Researcher: The binder covers a patch of helices and adjoining loops on a TetR family transcriptional regulator.

The target sequence is: MIRVPAKSKQPLRRAKERAVRYGKEHKQATRQRIIEAAGRRFKRDGIDGSGISTLMTDAGLTNGAFYTHFTSKDDLVATAVSDQLQAQNARIVAQAAPGRAGLEQIVRRYLSAQHRDSSDDGCPSAALLDEIRRCTDPTKQAYTDGVLMVIDGIAARLAPDDPLSARTKALGAYAMMAGTLQLSRALTDRQLADELLEQGIHNALALLGVEHGHSSPGM

The starting minibinder, 64 residues long, is: MNFYEVFYEMAKAYLDHIKDDAEALKQWIKAYKNLRDYYPPDSLFRLYYSVAYDLAKELLKKLQ

The two are predicted to dock like this:
């Protein structure tokens, strides 16, 4: 009786490996949906005003699914704050030109009418800072670490040979910009809010020691 | 994926827009070195800036 070679178990092993990879990717995508839904809800209703069941409904999930991804609401809050600051760094700071030209890009992107008017791109400093100070130490640490990443990106452009020497100036400019944006959102007079953003740009660039951008120097 | 691999992808995304700009890479190499050296050896910031420093040097070497 001629022995036929047994079929390799490689197809089953590869199918099992694909299923494990798919499950991990699906769980990570679901986790990100929860984080983003939480970020939007926190801006709308505040952190204390946002319960787990509301957050999970926003993400299209059951309450039981929450504990698959997070140990507590405080864990989600810390994660969402970190994620929002990382997204801000990637969008506004990391993509900016190297050096001083990039400082103007950062300031103008942060203090833009689009940023003022968009809840989807909201900076956690401008939106949540008063609430964050009352949060748990892990959340305040997540905020501190996220802001420091933003600050170091600004400081490295300001003083590439010694970014640490520029860290406090960068923090001061960031604080000025966050306060400016926050105030501009509260004004009902649209023209006044626009004037505040433009004055804030001038003030932040002056504090950083940077001339206004590449717009025509004439009139 | 471990912290090194995560930080490598983050650093790569941050450096992508200057990967062909030798002068910008030289400036960021100086900045990353100073930031790396500031943090203690067990800090995740030290690991990140070490990875970013090494990547920026590698990119510059490819241009030269």
């Amino acid at each position: 009786m001629i022995r036929v070679p047994a079929k390799s178990k490689q197809p089953l092993r590869r199918a099992k490996e694909r299923a494990v990879r798919y499950g991990k990717e699906h769980k990570q995508a679901t986790r990100q949906r929860i984080i983003e839904a939480a970020g939007r809800r926190f801006k709308r209703d505040g952190i204390d005003g946002s319960g787990i069941s509301t957050l999970m409904t926003d993400a299209g999930l059951t309450n039981g699914a929450f504990y698959t991804h997070f140990t507590s609401k405080d864990d989600l809050v810390a994660t969402a704050v970190s994620d929002q600051l990382q997204a801000q760094n990637a969008r506004i700071v990391a993509q900016a030109a190297p050096g001083r030209a990039g400082l103007e890009q950062i300031v103008r992107r942060y203090l833009s009418a689009q940023h003022r008017d968009s809840s989807d791109d909201g900076c956690p400093s401008a939106a949540l800072l008063d609430e964050i100070r009352r949060c748990t130490d892990p959340t305040k640490q997540a905020y501190t670490d996220g802001v420091l990443m933003v600050i170091d990106g600004i400081a490295a452009r300001l003083a590439p040979d010694d970014p640490l020497s520029a860290r406090t100036k960068a923090l001061g400019a960031y604080a000025m910009m966050a306060g400016t944006l926050q105030l501009s959102r509260a004004l009902t007079d649209r023209q006044l809010a626009d004037e505040l953003l433009e004055q804030g740009i001038h003030n932040a660039l002056a504090l950083l020691g940077v001339e206004h951008g590449h717009s025509s120097p004439g009139m | 994926m471990n912290f090194y691999e995560v930080f490598y992808e983050m650093a790569k995304a941050y450096l992508d827009h200057i990967k062909d700009d030798a002068e910008a890479l030289k400036q960021w190499i100086k900045a990353y070195k100073n930031l790396r050296d500031y943090y203690p050896p067990d800090s995740l910031f030290r690991l990140y800036y070490s990875v970013a420093y090494d990547l920026a040097k590698e990119l510059l070497k490819k241009l030269q």

How do they meet?

Modeller: The binder's first helix lies along target residues Asn89 to Pro98, while its second and third cover Asp145 to Arg167. Every residue we discuss numbered above 64 is the target's; the rest are the binder's. All structures and outcomes, whether gains, losses or ties, are computed rather than measured. Each candidate is built on and compared with the incumbent, the best design so far.

Researcher: Binder Tyr14 hydrogen-bonds to Asn89 and touches Ala94; Asn34 bonds to the Asp161 backbone and touches Pro163. What about phenylalanine in place of Tyr14 and threonine in place of Asn34?

Modeller: Predicted affinity decreases, so the start remains the incumbent. No reliable pose emerges, though losing those hydrogen bonds may contribute.

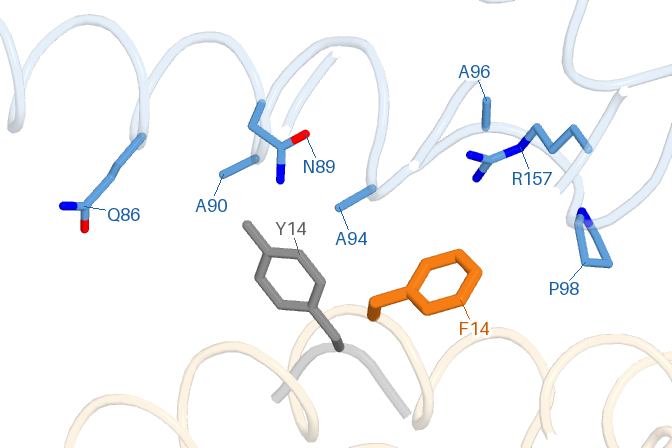
Phenylalanine (orange) in place of Tyr14 (gray), with target residues including Asn89 and Ala94 in blue. In every panel, a dashed line is a polar contact in that particular model; the text goes by what most predictions agree on, which may be fewer bonds.

Researcher: His17 touches Gln95 and bonds to the Ala96 backbone; Tyr39, in a loop, hydrogen-bonds to Asp152 and Arg167. How about tyrosine in place of His17 and tryptophan in place of Tyr39?

Modeller: The calculation disfavors the pair and leaves its placement uncertain. Tryptophan lacks tyrosine's hydroxyl, which those charged partners may need.

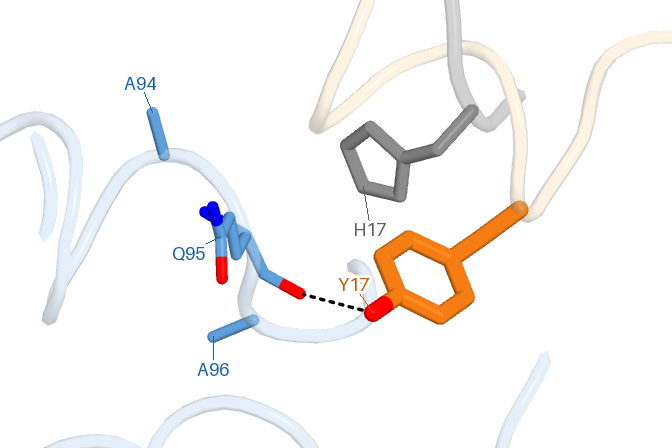
Tyrosine in place of His17, beside target Gln95 and Ala96.

Researcher: Suppose phenylalanine in place of Tyr14 and threonine in place of Asn34 return, with lysine in place of Tyr48, which touches Met149 from the third helix?

Modeller: Predicted affinity increases greatly, and this becomes the incumbent. Phe14 rests against Pro98 and Arg157, Thr34 against Pro163 and Leu164, and His17 shifts its backbone bond to Gln95. Since the other two changes were disfavored as a pair, Lys48 makes the difference here. It still touches Met149, so its contacts don't explain why.

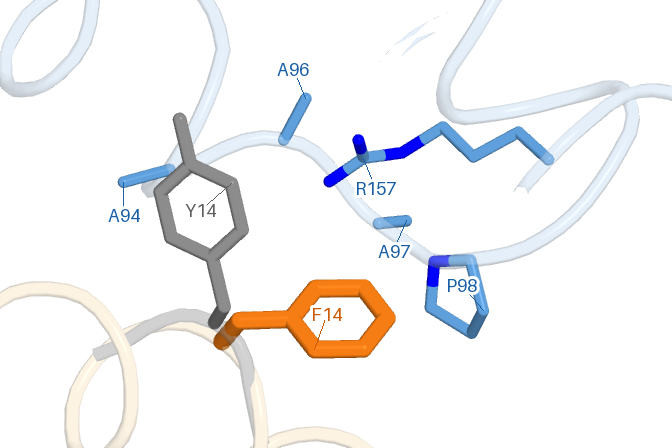
Phenylalanine in place of Tyr14 near target Pro98 and Arg157, with the old binder overlaid on the new pose.

Researcher: On the second helix, Ala31 touches Pro160 and Pro163, next to Thr34's site. What about leucine in place of Ala31 and tryptophan in place of Thr34?

Modeller: That is a far poorer predicted binder, without a dependable pose. The larger side chains may crowd the target's loop.

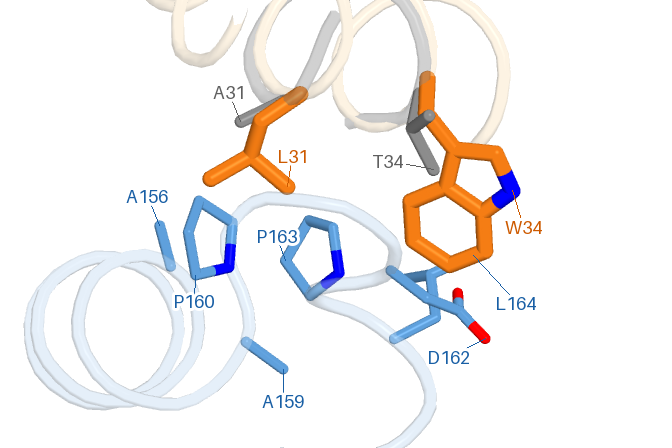
Leucine in place of Ala31 and tryptophan in place of Thr34, overlaid on the incumbent's pose near target Pro160 and Pro163.

Researcher: Leu35 touches Asp152 and Pro163; Phe45 lies against Asp145, Leu148 and Met149. And histidine in place of Leu35 with glutamine in place of Phe45?

Modeller: Predicted affinity decreases sharply. The pose is unresolved, but polar groups may be costly to bury there.

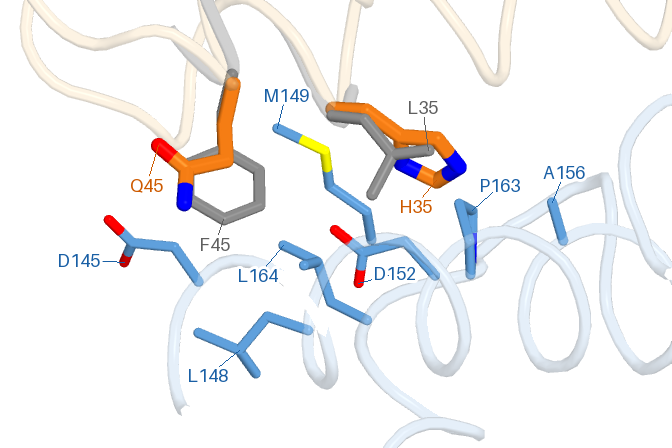
Histidine in place of Leu35 and glutamine in place of Phe45, overlaid on the incumbent's pose near target Met149 and Asp152.

Researcher: What about glutamate in place of Leu35 and tyrosine in place of Phe45, plus tyrosine in place of Gln27, which touches Pro160?

Modeller: The calculation strongly disfavors them and settles on no arrangement. Repulsion between glutamate and Asp152 is one possible cause.

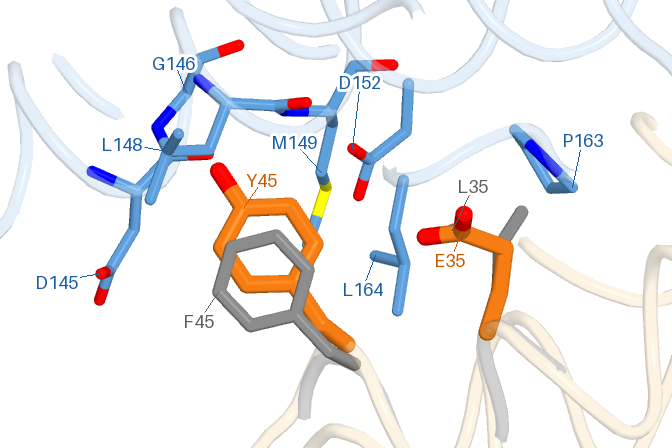
Tyrosine in place of Phe45 and glutamate in place of Leu35, overlaid on the incumbent's pose near target Met149 and Asp152.

Researcher: Met10 touches Ala90 and Ala94, and His17 lines the Ala96 to Pro98 loop. How do valine in place of Met10, phenylalanine in place of His17 and tyrosine in place of Leu35 fare?

Modeller: They make a much poorer predicted binder, with no trustworthy pose. Phenylalanine cannot keep histidine's hydrogen bond, and tyrosine may be too bulky.

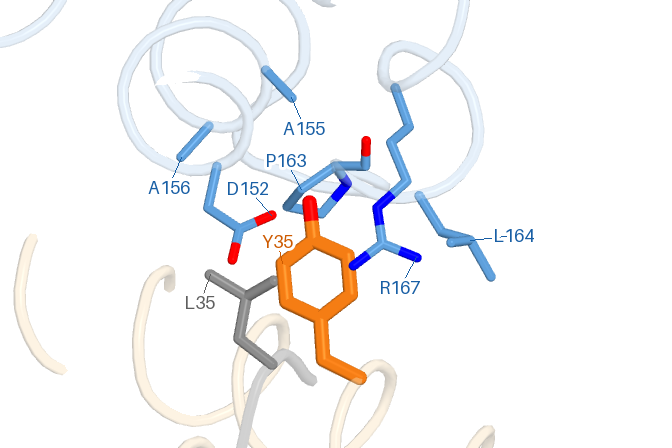
Tyrosine in place of Leu35, near target Asp152 and Pro163.

Researcher: Ala13 only grazes Ala94 and Gln95. What about glutamine in place of Ala13, aspartate in place of Met10 and, again, tyrosine in place of Leu35?

Modeller: Predicted affinity decreases steeply, and the contacts are uncertain. Tyrosine is again a suspect, as is a charge against the target's alanines.

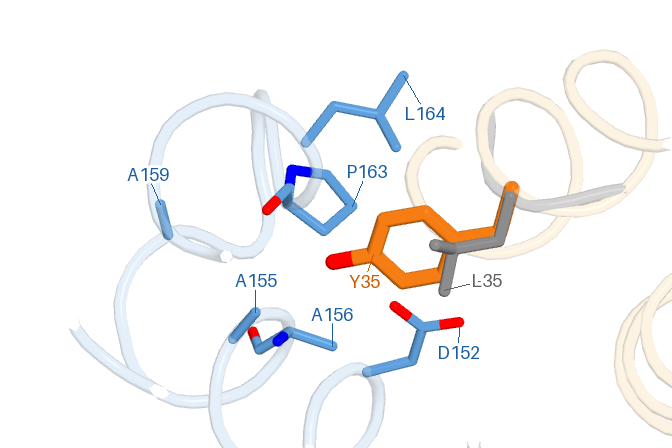
Tyrosine in place of Leu35, overlaid on the incumbent's pose near target Asp152 and Ala156.

Researcher: And valine in place of His17, by the target's loop, with lysine in place of Leu35, by Asp152?

Modeller: This is heavily disfavored by the calculation, with no convincing pose. Any attraction to Asp152 apparently fails to offset losing leucine's packing and histidine's bond.

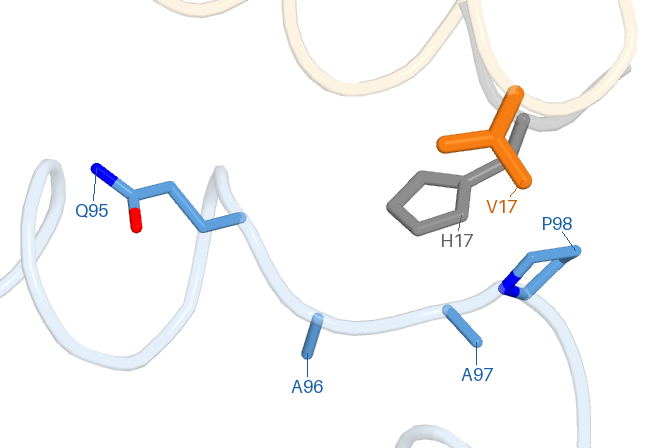
Valine in place of His17, overlaid on the incumbent's pose beside target Gln95 to Pro98.

Researcher: Tyr38 lies against Leu164 and hydrogen-bonds to Arg167. What about arginine in place of Tyr38, with histidine in place of Gln27, beside Pro160?

Modeller: There is a large decrease in predicted affinity. The binder can't be placed reliably, but arginine could repel Arg167.

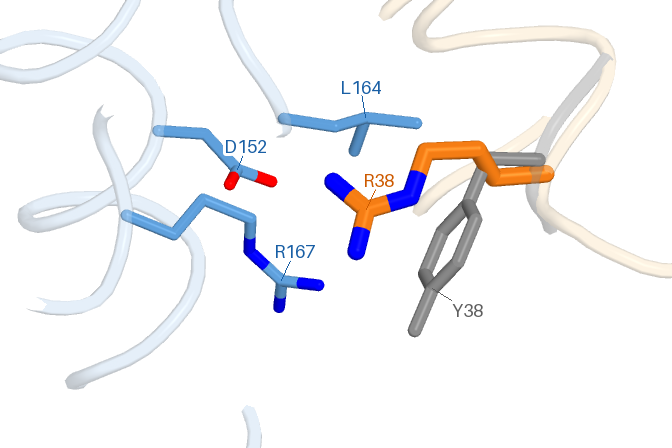
Arginine in place of Tyr38, overlaid on the incumbent's pose near target Leu164 and Arg167.

Researcher: Phe14 touches Pro98 and Arg157, and Ala31 touches Pro160 and Pro163. How about valine in place of Phe14 and valine in place of Ala31?

Modeller: The calculation strongly favors the pair, and both carry forward. Val14 touches Ala94 and Pro98, with a backbone-to-backbone hydrogen bond to Ala94; Val31 meets Ala156 and Pro160. A smaller residue 14 may let the helix settle closer while Val31 fills a gap, but neither change is isolated.

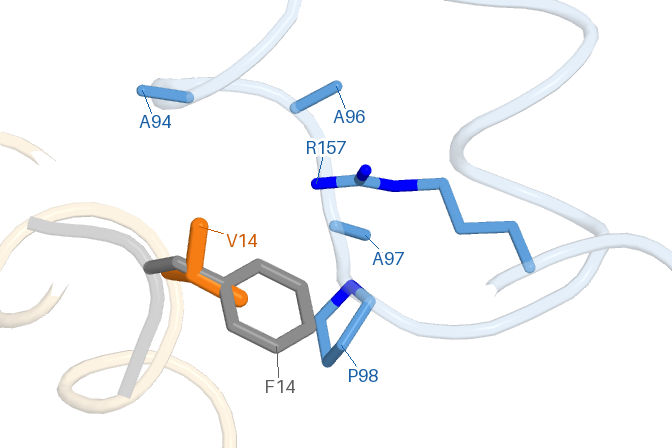
Valine in place of Phe14, near target Ala94 and Pro98.

Researcher: Phe3 rests on Gln86, and Phe45 on Asp145, Leu148 and Met149. What about asparagine in place of Phe3 and leucine in place of Phe45?

Modeller: That is a better predicted binder and the new incumbent. Asn3 hydrogen-bonds to Gln86, while Leu45 keeps Leu148 and Met149 but leaves Asp145. Either the amide pairing or a neater nonpolar fit could account for it.

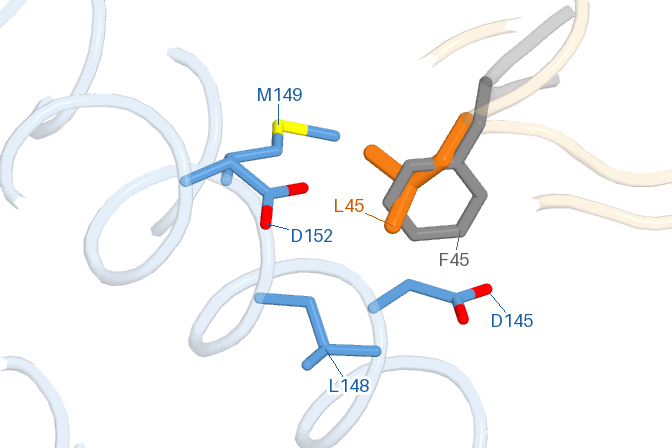
Leucine in place of Phe45, near target Leu148 and Met149.

Researcher: What of methionine in place of Asn3, Gln86's partner, and alanine in place of Val14, against Ala94?

Modeller: Predicted affinity decreases. Both still touch their partners, but the hydrogen bonds are gone, which probably explains the loss.

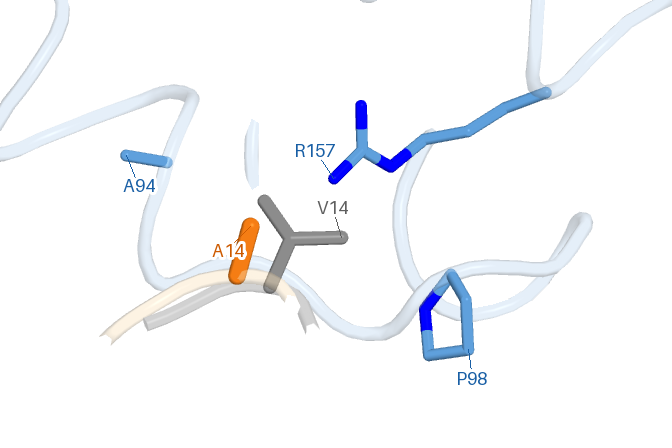
Alanine in place of Val14, near target Ala94 and Pro98.

Researcher: Trp28 spans Pro98, Ala156 and Arg157, Ala13 touches Ala94, and His17 bonds to Gln95. How about glutamine in place of Ala13, phenylalanine in place of His17 and asparagine in place of Trp28?

Modeller: The candidate is a poorer predicted binder. Gln13 touches Gln95, Phe17 lines the loop without the bond, and Asn28 hardly reaches Pro98. The missing bond and tryptophan's lost surface may both matter.

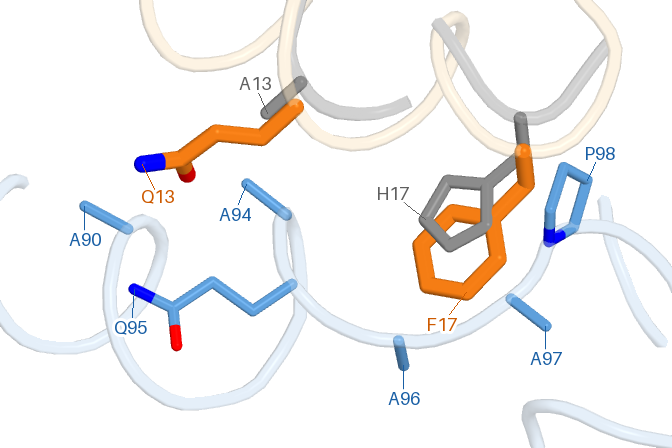
Phenylalanine in place of His17 and glutamine in place of Ala13, beside target Ala94 to Pro98.

Researcher: And glutamine in place of Trp28, with glutamate in place of Leu44, which touches Met149?

Modeller: The calculation strongly disfavors it. Gln28 only brushes Pro98, and Glu44 scarcely meets Ser82 and Gln86, suggesting a loss of nonpolar packing at both sites.

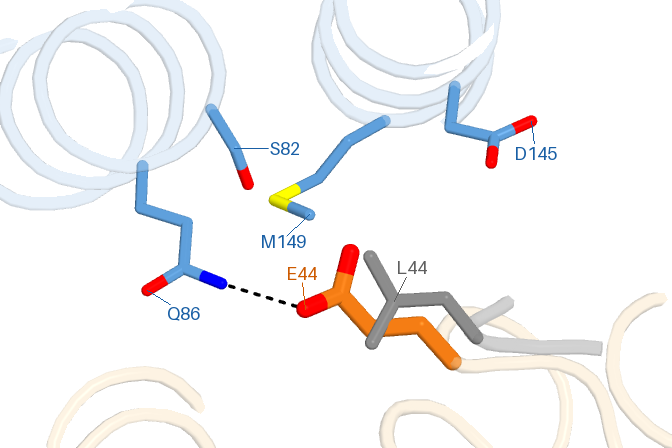
Glutamate in place of Leu44, near target Ser82, Gln86 and Met149.

Researcher: Leu35 now touches Asp152, and Leu45 touches Leu148 and Met149. What about tyrosine in place of Leu35 and serine in place of Leu45?

Modeller: Predicted affinity decreases greatly, with no credible pose. Tyrosine may crowd its site, while serine may leave the nonpolar patch uncovered.

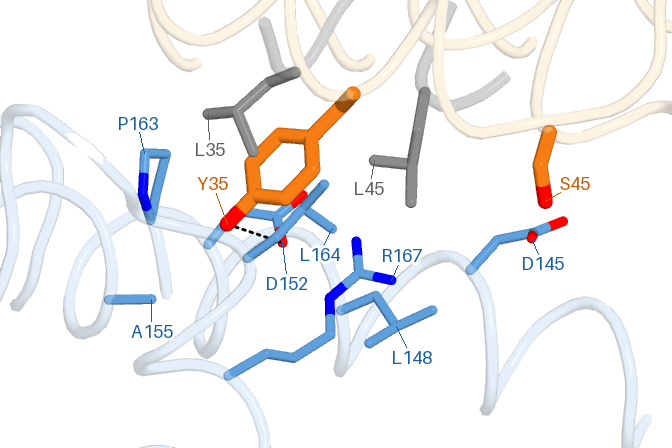
Tyrosine in place of Leu35 and serine in place of Leu45, near target Leu148 and Asp152.

Researcher: Phe7 touches Gln86 and Met149, and Tyr38 bonds to Arg167. How do methionine in place of Phe7 and phenylalanine in place of Tyr38 fare?

Modeller: Predicted affinity is about unchanged, so the incumbent stays. Met7 makes only glancing contact. Phe38 still lies against Leu164 and Arg167, suggesting that the ring matters more than the hydroxyl.

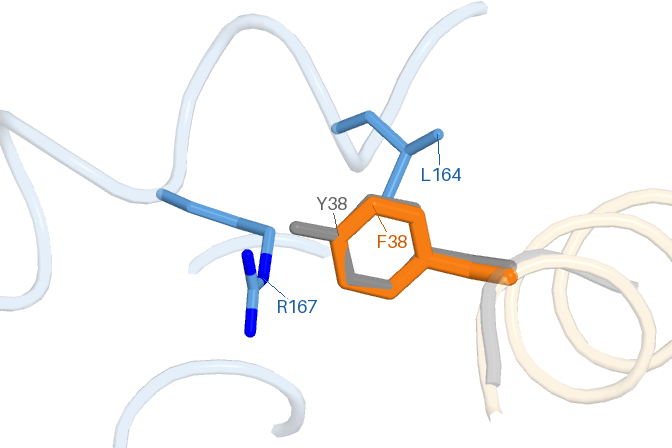
Phenylalanine in place of Tyr38, beside target Leu164 and Arg167.

Researcher: Tyr49 hydrogen-bonds to Asp152. What about histidine in place of Tyr49, with methionine in place of Leu45, on Leu148 and Met149?

Modeller: The calculation has no clear preference, and the incumbent remains. His49 keeps the bond and Met45 the packing, so each seems to do its predecessor's job.

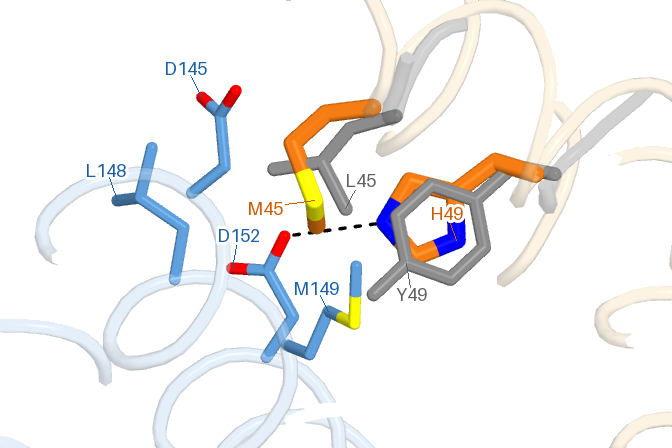
Methionine in place of Leu45 and histidine in place of Tyr49, near target Leu148, Met149 and Asp152.

Researcher: Which design is best overall?

Modeller: The one carrying Asn3, Val14, Val31, Thr34, Leu45 and Lys48, a far better predicted binder than the start.

Its sequence is: MNNYEVFYEMAKAVLDHIKDDAEALKQWIKVYKTLRDYYPPDSLLRLKYSVAYDLAKELLKKLQ

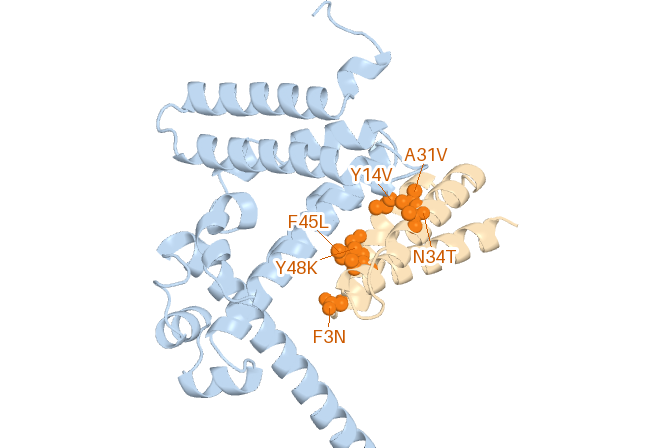
The final complex, with the target pale blue, the binder pale orange and side chains that differ from the start as orange spheres.

Researcher: What does this target want from a binder?

Modeller: Changes come in groups, so individual preferences are inferences. On the first helix, the predictions favor a polar partner for Gln86 at position 3, compact valine at 14 against Ala94, and histidine at 17 bonding to the target's backbone. On the second, they favor broad tryptophan at 28, modest side chains at 31 and 34, leucine at 35 and an aromatic ring at 38.

Around target Leu148 and Met149, they favor nonpolar residues at 44 and 45, and lysine over tyrosine at 48. Asp152 is best served by hydrogen-bond donors at 39 and 49. The predictions argue against bulk at 31 and 34, aromatic or charged residues at 35, smaller polar residues at 28, arginine facing Arg167, and polar groups at 44 and 45.